User: The target is a bacterial protein containing a cold-shock domain. Its site combines aromatic and charged strand residues with loops and a short helix.

Target: MPKGTIRRLMDRGFGFIKTEQEEDLFFHRNDIEGVEFNSLNEGQEVEFERGQGRDGRPAAVKVRLAQPEGE

Starting antibody Fv: VH: EVQLVQSGAEVKKPGSSVKVSCKASGGTSTYILTSWVRQAPGQGLEWMGAIVPDLGYINYAQKFQGRVTITADESTSTAYMELSSLRSEDTAVYYCARQVLNKYGTTYWGQGTLVTVSS VL: NFMLTQPHSVSESPGKTVTISCTRSSGNIRRRSVQWYQQRPGSAPTTVIYENNQRPSGVPDRFSGSIDSSSNSASLTISGLKTEDEADYYCQSSDNSSDDLVFGGGTKLTVL

Computed backbone of the complex, before any changes:
């Protein structure tokens, strides 16, 4: 699973993940699994898959906290 | 490097409106957050609102809700802030501040626009 | 909204170290990143720290930022203090529920 760090959260329900690529990857709250958007912190490590948003731009999907207990 | 250039100083009467512009040179990034921040003489920084045009995101500080309008023209890389029903306490330097949400980076500030409201 | 509380003023001699605190009144300081701005008289603010502890290009490494979760605060530390560091310093973070940007009241740093 690709990993990244949450760089920015916007309380209207979206954020950006820092990855190894130069541009951060957008994500929407509806694409988060196993945790609520309002419980996330900037700086947290996450796992995700690459996908697309509604406008066709790159986005992270299936976003979840890295290394969850009880794998 | 991004440079933000704001429109010039203005002198306004109470009850009128002012519209300040903030043009970015360089940078064609998407996901641009432009905030408007003011500073009354001898006072601290006060956030007024922000816009992210390509996300349809606009957020106004409650204090200014109903008096402030923030817009952007992506084709000219220019953001605007309009403040209506001006009062003497609106006398301040108005700054634009820009962040690129999908990139590692700092906040860039415009040079400021002095708006003086006097009868 | 919450408040960010900074000391009104701090002073210290050239070559020494100063730390400016920024305490968040409610909500976890770790949720939203903290920025620090320097403002000299008559000038626009400039960023000296972003994302809690990162320096923009051109900012000397004697400027550093940190977060202390137990006191719900951020700190700007300036070591090797120089007379050119004399300025107002503002911390800034975001409201957890509204995305409003919130600035601290500002700290006047005097270098004696």
């Amino acid at each position: 699973m690709p990993k990244g760090t949450i760089r920015r959260l916007m309380d209207r329900g979206f954020g950006f993940i820092k990855t190894e690529q130069e541009e951060d990857l957008f994500f929407h709250r509806n694409d988060i699994e196993g945790v609520e958007f309002n419980s996330l912190n900037e700086g947290q490590e996450v796992e995700f898959e690459r996908g697309q948003g509604r406008d066709g731009r790159p986005a992270a999907v299936k976003v979840r906290l890295a290394q969850p207990e009880g794998e | 490097e991004v440079q933000l250039v704001q429109s010039g100083a203005e002198v306004k009467k109470p009850g009128s409106s002012v519209k300040v512009s903030c043009k970015a040179s360089g940078g064609t990034s998407t996901y641009i957050l432009t905030s408007w921040v003011r500073q009354a003489p001898g006072q601290g920084l006060e956030w007024m609102g922000a816009i992210v045009p390509d996300l349809g995101y606009i957020n106004y500080a409650q204090k200014f809700q109903g008096r402030v309008t923030i817009t952007a023209d992506e084709s000219t890389s220019t953001a605007y802030m309009e403040l209506s029903s001006l009062r003497s306490e609106d006398t301040a330097v108005y700054y634009c501040a820009r962040q690129v949400l999908n990139k590692y980076g700092t906040t860039y500030w415009g040079q400021g626009t002095l708006v003086t409201v006097s009868s | 909204n919450f408040m960010l509380t900074q000391p009104h003023s701090v002073s210290e001699s050239p070559g020494k170290t100063v730390t400016i605190s920024c305490t968040r009144s409610s909500g976890n300081i770790r949720r939203r990143s903290v920025q620090w701005y320097q403002q000299r008289p008559g000038s626009a603010p400039t960023t000296v720290i972003y994302e809690n502890n990162q320096r923009p290009s051109g900012v000397p490494d004697r400027f550093s930022g940190s977060i202390d979760s137990s006191s719900n605060s951020a700190s700007l530390t300036i070591s090797g203090l120089k007379t050119e560091d004399e300025a107002d310093y503002y911390c800034q973070s975001s409201d957890n529920s509204s995305d409003d940007l919130v600035f601290g009241g500002g700290t006047k740093l005097t270098v004696l």

Advisor: Every structure and binding verdict here comes from computation, not experiment. Numbering is sequential along each chain. Antibody residues are labelled heavy or light; all others are the target's.

User: Heavy N102 touches F16 and pairs backbones with D24. Does N to D at position 102 make a better or worse binder?

Advisor: Neither; predicted binding stays comparable. Aspartate keeps both interactions, which may explain why its charge is tolerated near E23.

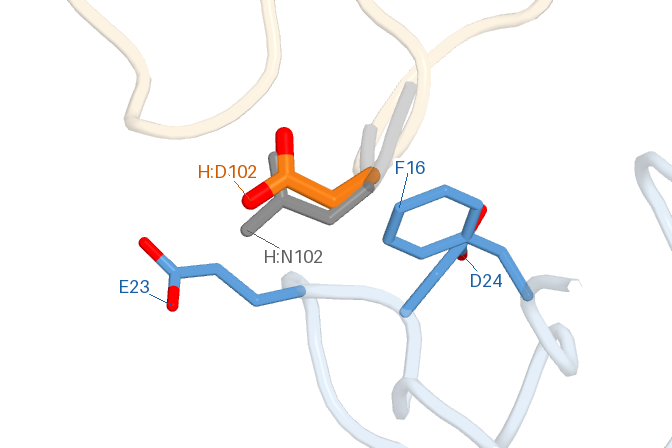
Heavy N to D at position 102 near F16, E23 and D24, with the old side chain gray, the new orange and target residues blue. Dashes in these pictures mark polar contacts in a single prediction; a bond that most other predictions lack is treated as absent in the text.

User: Heavy L55 touches F14, heavy Y104 touches R7, and light R32 bonds to L9 and E42. Would heavy L to F at position 55, heavy Y to E at 104 and light R to N at 32 be a gain or a loss?

Advisor: Neither, as modelled, so the start remains the incumbent. Phenylalanine adds F16 and F26, and glutamate salt-bridges K18, perhaps offsetting the lost bridge to E42.

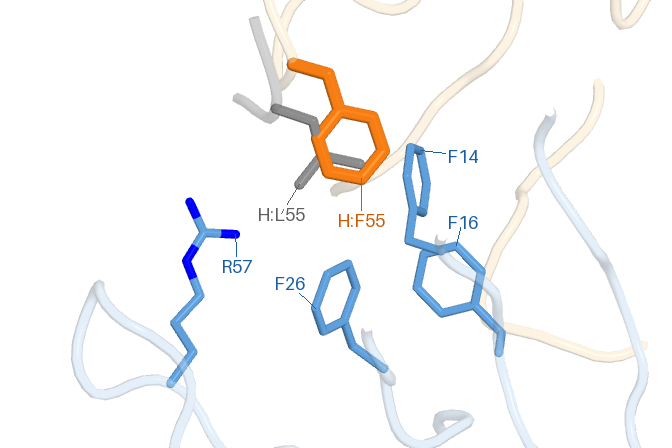
Heavy L to F at position 55, with F14, F16 and F26.

User: Heavy Y57 touches M10, R12 and F14; light R31 bonds to the F37, N38 and L40 backbones; light S97 grazes D11. Are heavy Y to A at position 57, light R to Y at 31 and light S to Y at 97 an upgrade?

Advisor: Yes, a predicted upgrade, and all three carry forward. Heavy A57 loses M10, light Y31 loses those bonds but still touches N41, and light Y97 only brushes D11. Although heavy L55 gains F26, the contacts don't explain the improvement.

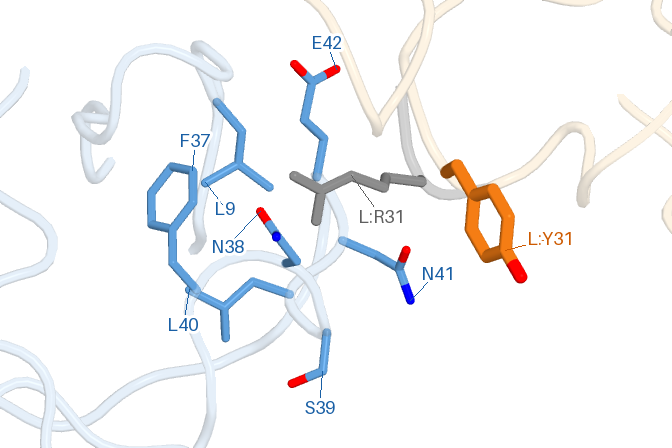
Light R to Y at position 31, with F37, N38, L40 and N41.

User: Heavy Y31 rests against F16, F26 and target R57. Does Y to I at position 31 weaken binding?

Advisor: Yes, it is predicted weaker. Isoleucine retains only F16, probably lacking the ring's reach.

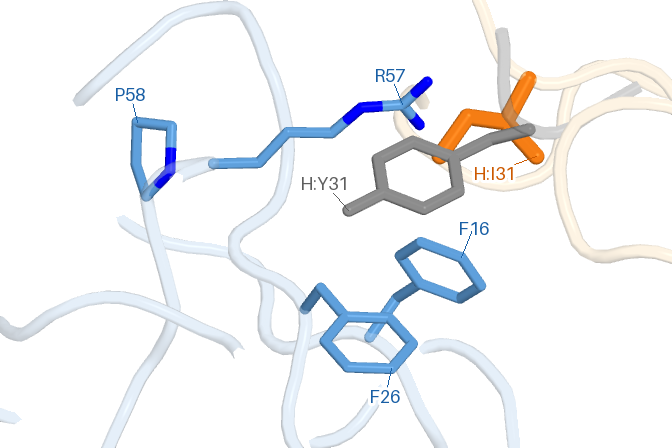
Heavy Y to I at position 31, with target F16, F26 and R57.

User: Heavy Q99 hydrogen-bonds R8, heavy N102 contacts F16 and D24, and light S33 bonds to E42. Characterise heavy Q to I at position 99, heavy N to G at 102 and light S to P at 33.

Advisor: Greatly impaired binding is predicted. The R8 and E42 bonds disappear, and glycine keeps only its backbone pairing. Proline's missing amide hydrogen may contribute, but no mutation is isolated.

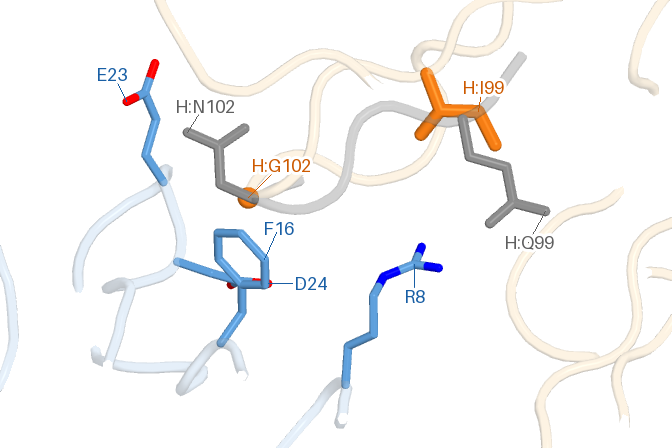
Heavy N to G at position 102 and Q to I at 99, with R8, F16 and D24.

User: Heavy Y104 leans on R7. Does Y to R at position 104 make a better or worse binder?

Advisor: A better one, by prediction, and the new incumbent. Arginine salt-bridges D24 and hydrogen-bonds the T19 and Q21 backbones, apparently outweighing repulsion from R7 and K18, which it lies against.

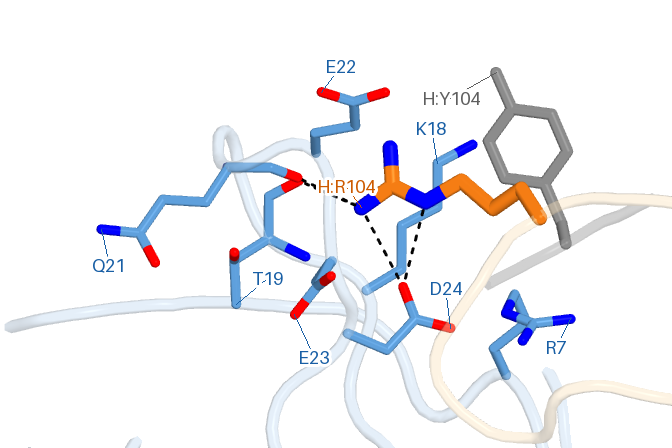
Heavy Y to R at position 104, with R7, K18, T19, Q21 and D24.

User: Heavy N102 contacts F16 and D24, heavy K103 contacts R7 and E23, and light R30 skims E42. Would heavy N to K at position 102, heavy K to W at 103 and light R to Y at 30 be a gain or a loss?

Advisor: A large predicted loss. Lysine salt-bridges E23, tryptophan hydrogen-bonds it, and tyrosine stays peripheral, leaving the drop unexplained.

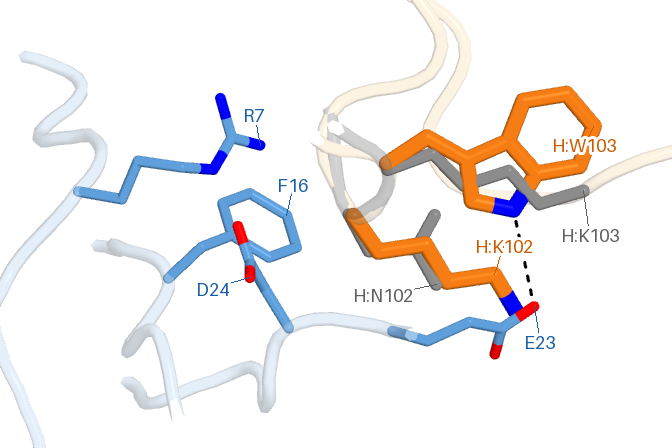
Heavy N to K at position 102 and K to W at 103, with R7, F16, E23 and D24.

User: Heavy A57 touches R12 and F14. Suppose we take A to R at position 57: an upgrade?

Advisor: No, a modelled downgrade. Arginine bonds to the R12 backbone, but heavy-chain bonds to R7 and R8 vanish elsewhere, possibly costing more.

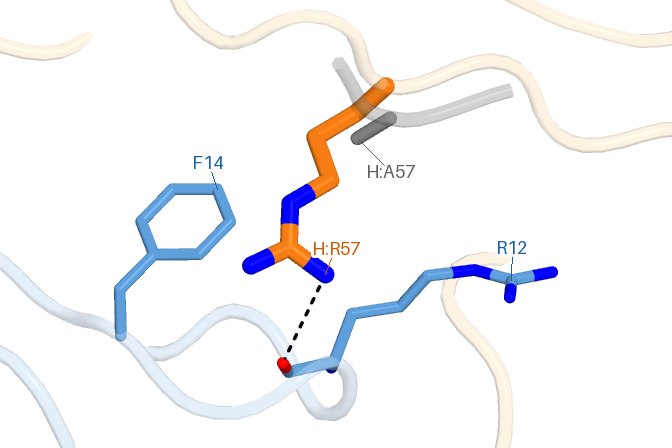
Heavy A to R at position 57, with R12 and F14.

User: Heavy Q99 bonds to R8, heavy R104 to T19, Q21 and D24, and light S33 to E42. Do heavy Q to A at position 99, heavy R to K at 104 and light S to T at 33 weaken binding?

Advisor: Yes, weaker binding is expected. Threonine holds E42, but alanine and lysine lose their predecessors' bonds, so either could be responsible.

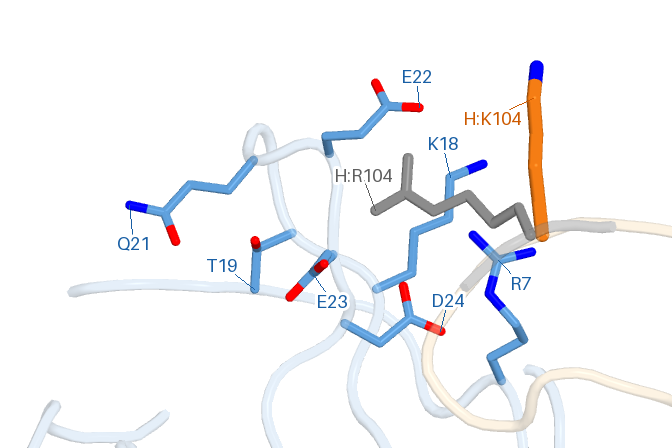
Heavy R to K at position 104, with R7, T19, Q21 and D24.

User: Heavy Y31 spans F16, F26 and target R57. Characterise Y to Q at position 31.

Advisor: Severely impaired binding, as computed. Glutamine, like isoleucine, keeps only F16, suggesting this patch prefers a broad aromatic face.

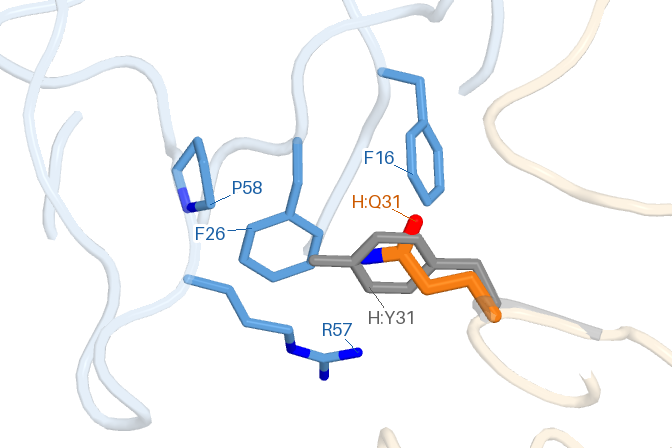
Heavy Y to Q at position 31, with target F16, F26 and R57.

User: The heavy G56 backbone bonds to R12. Is G to I at position 56 better or worse?

Advisor: Neither; the prediction is comparable, and the incumbent stays. Isoleucine hardly reaches R12, so that bond seems dispensable.

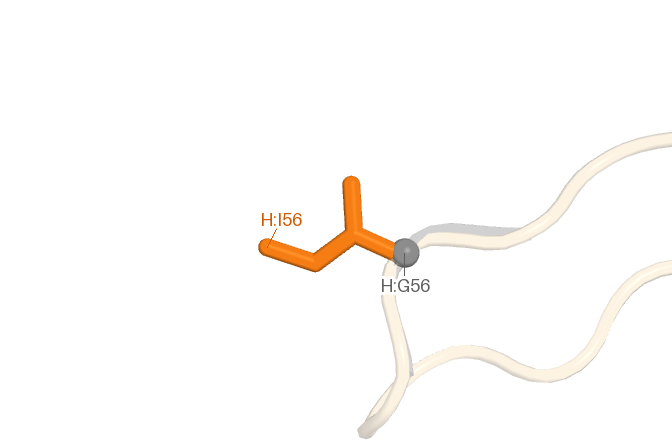
Heavy G to I at position 56, with no target residue close enough to draw.

User: Heavy L101 nestles against R8 and F16, its backbone bonding to R7. Would L to H at position 101 be a gain or a loss?

Advisor: A steep computed loss. Histidine keeps R8 and F16 but takes over the D24 backbone pairing from heavy N102, which loses F16. The loop probably slips out of register.

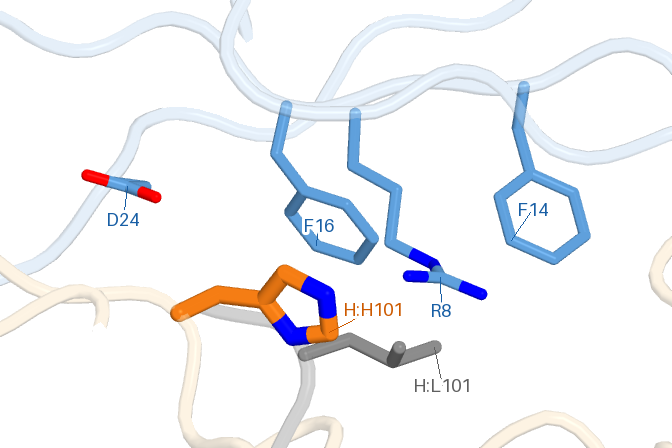
Heavy L to H at position 101, with R8, F16 and D24.

User: Heavy Q99 hydrogen-bonds R8. Would Q to W at position 99 be an upgrade?

Advisor: No, a predicted downgrade. That bond goes, as does the bridge from heavy R104 to D24, perhaps because the bulky ring displaces the loop.

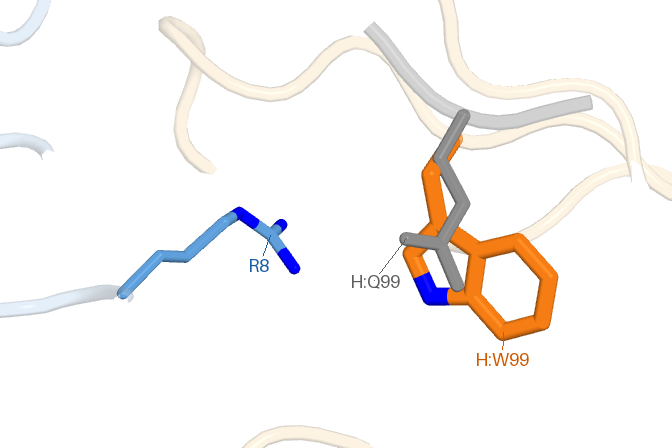
Heavy Q to W at position 99, with R8.

User: Returning to heavy L101, against R8 and F16, does L to K at position 101 weaken binding?

Advisor: Yes, it is predicted far weaker. No reliable bound arrangement emerges, so contacts are unknown. A positive charge between R8 and a phenyl ring is plausibly costly.

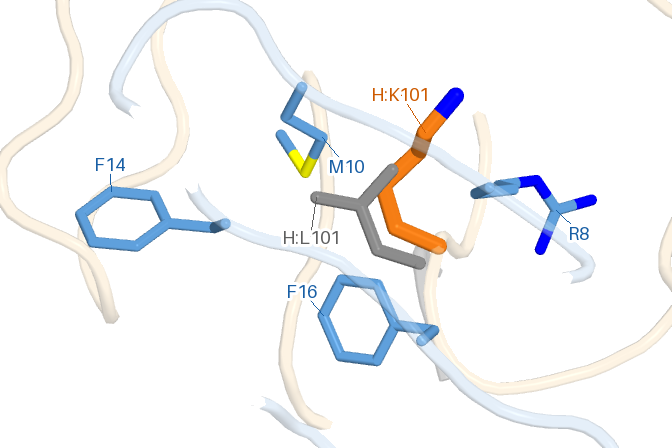
Heavy L to K at position 101, with R8, M10 and F16.

User: Heavy Y31 covers F16, F26 and target R57, heavy K103 contacts R7 and E23, and heavy R104 bridges D24. Characterise heavy Y to I at position 31, K to R at 103 and R to Y at 104.

Advisor: Sharply impaired binding is expected. Heavy R103 bridges E22, but isoleucine keeps only F16 and tyrosine merely skims R7. Both of the latter are disfavored in single comparisons, so their costs probably accumulate.

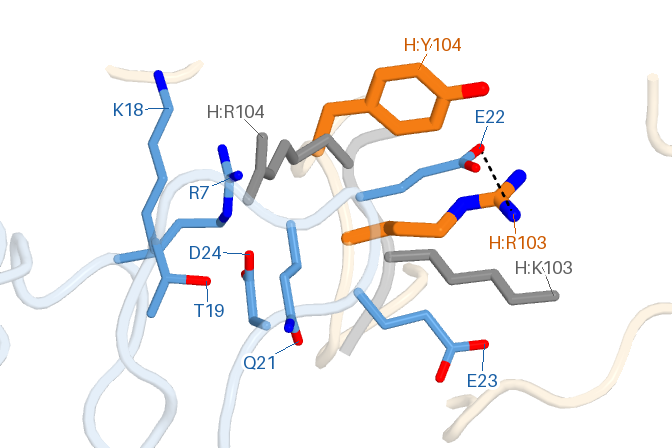
Heavy R to Y at position 104 and K to R at 103, with R7, E22 and D24.

User: Light R32 now lies against L9 and E42. Does R to K at position 32 make a better or worse binder?

Advisor: A better predicted binder, which becomes the incumbent. Lysine bonds to the L9 backbone and salt-bridges E42, while heavy L55 and L101 gain M10. Its compact charged tip may fit better, though neighboring backbone bonds to E42 are lost.

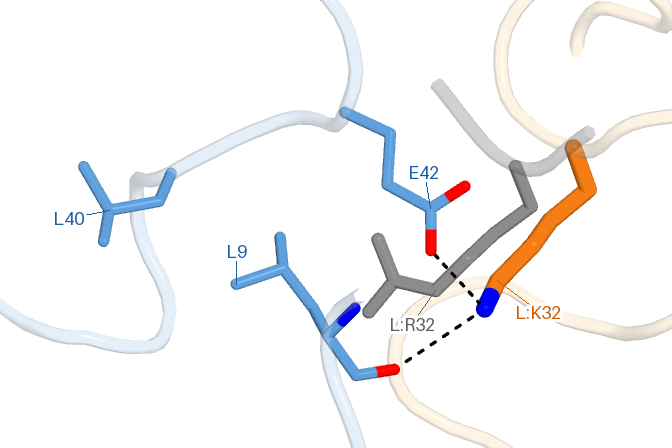
Light R to K at position 32, with L9 and E42.

User: Heavy L55 touches M10, F14 and F26, and heavy N102 touches F16 and D24. Light Y97 now contacts L9, D11, F37, N38 and L40. Are heavy L to Y at position 55, heavy N to R at 102 and light Y to A at 97 a gain or a loss?

Advisor: A large modelled loss. Tyrosine trades M10 and F14 for H28, arginine loses packing against D24, and alanine only grazes D11. Reduced packing is a plausible shared cause.

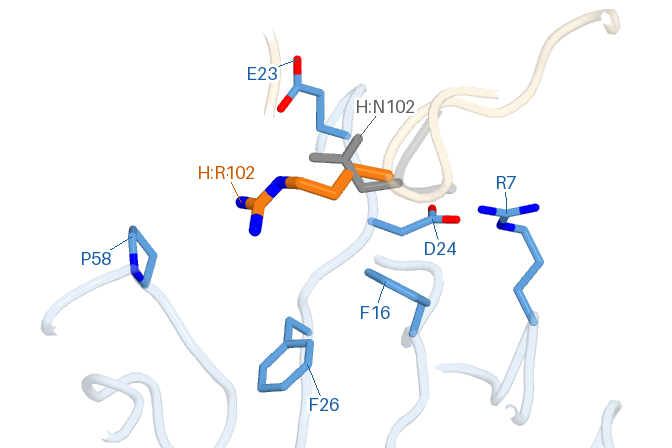
Heavy N to R at position 102, with F16, E23 and D24.

User: Suppose light Y97, lying against L9 and the helix, changes alone. Is Y to S at position 97 an upgrade?

Advisor: No, more of a wash in the predictions, so tyrosine stays. Serine gives up that packing, while light D99 gains a bond to the D11 backbone, perhaps compensating. This hints that the previous round suffers mainly from its heavy mutations.

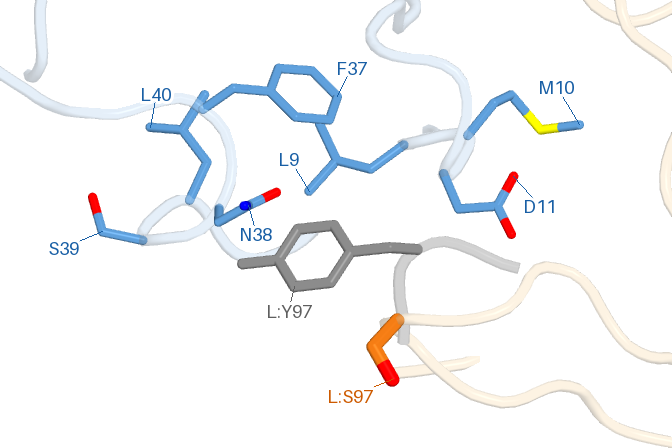
Light Y to S at position 97, with L9, D11, F37 and N38.

User: Which design ranks best overall?

Advisor: The incumbent from round sixteen, predicted to bind far better than the start. It carries heavy A57 and R104 with light Y31, K32 and Y97.

Final sequence: VH: EVQLVQSGAEVKKPGSSVKVSCKASGGTSTYILTSWVRQAPGQGLEWMGAIVPDLGAINYAQKFQGRVTITADESTSTAYMELSSLRSEDTAVYYCARQVLNKRGTTYWGQGTLVTVSS VL: NFMLTQPHSVSESPGKTVTISCTRSSGNIRYKSVQWYQQRPGSAPTTVIYENNQRPSGVPDRFSGSIDSSSNSASLTISGLKTEDEADYYCQSSDNYSDDLVFGGGTKLTVL

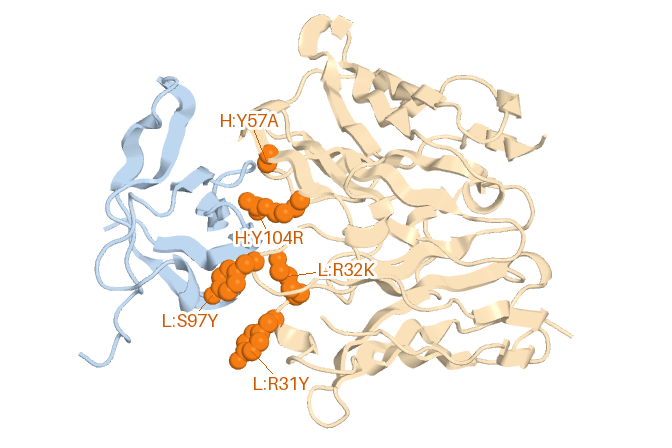
The final complex, with the target pale blue, the binder pale orange and side chains differing from the start as orange spheres.

User: What does this target want from a binder?

Advisor: The predictions favor a hydrophobic center: an aromatic ring at heavy 31 across F16 and F26, and leucine at heavy 101 against R8 and F16. Around it, they favor arginine at heavy 104 for D24 and nearby backbone, lysine at light 32 for L9 and E42, and glutamine at heavy 99 for R8. Heavy 102 pairs backbones with D24 and accepts asparagine or aspartate, while heavy 56 and light 97 allow some variation.

They disfavor losing the ring at heavy 31, polar or charged replacements at heavy 101, tryptophan at heavy 99 and arginine at heavy 57. Extra contacts alone do not ensure better predicted binding.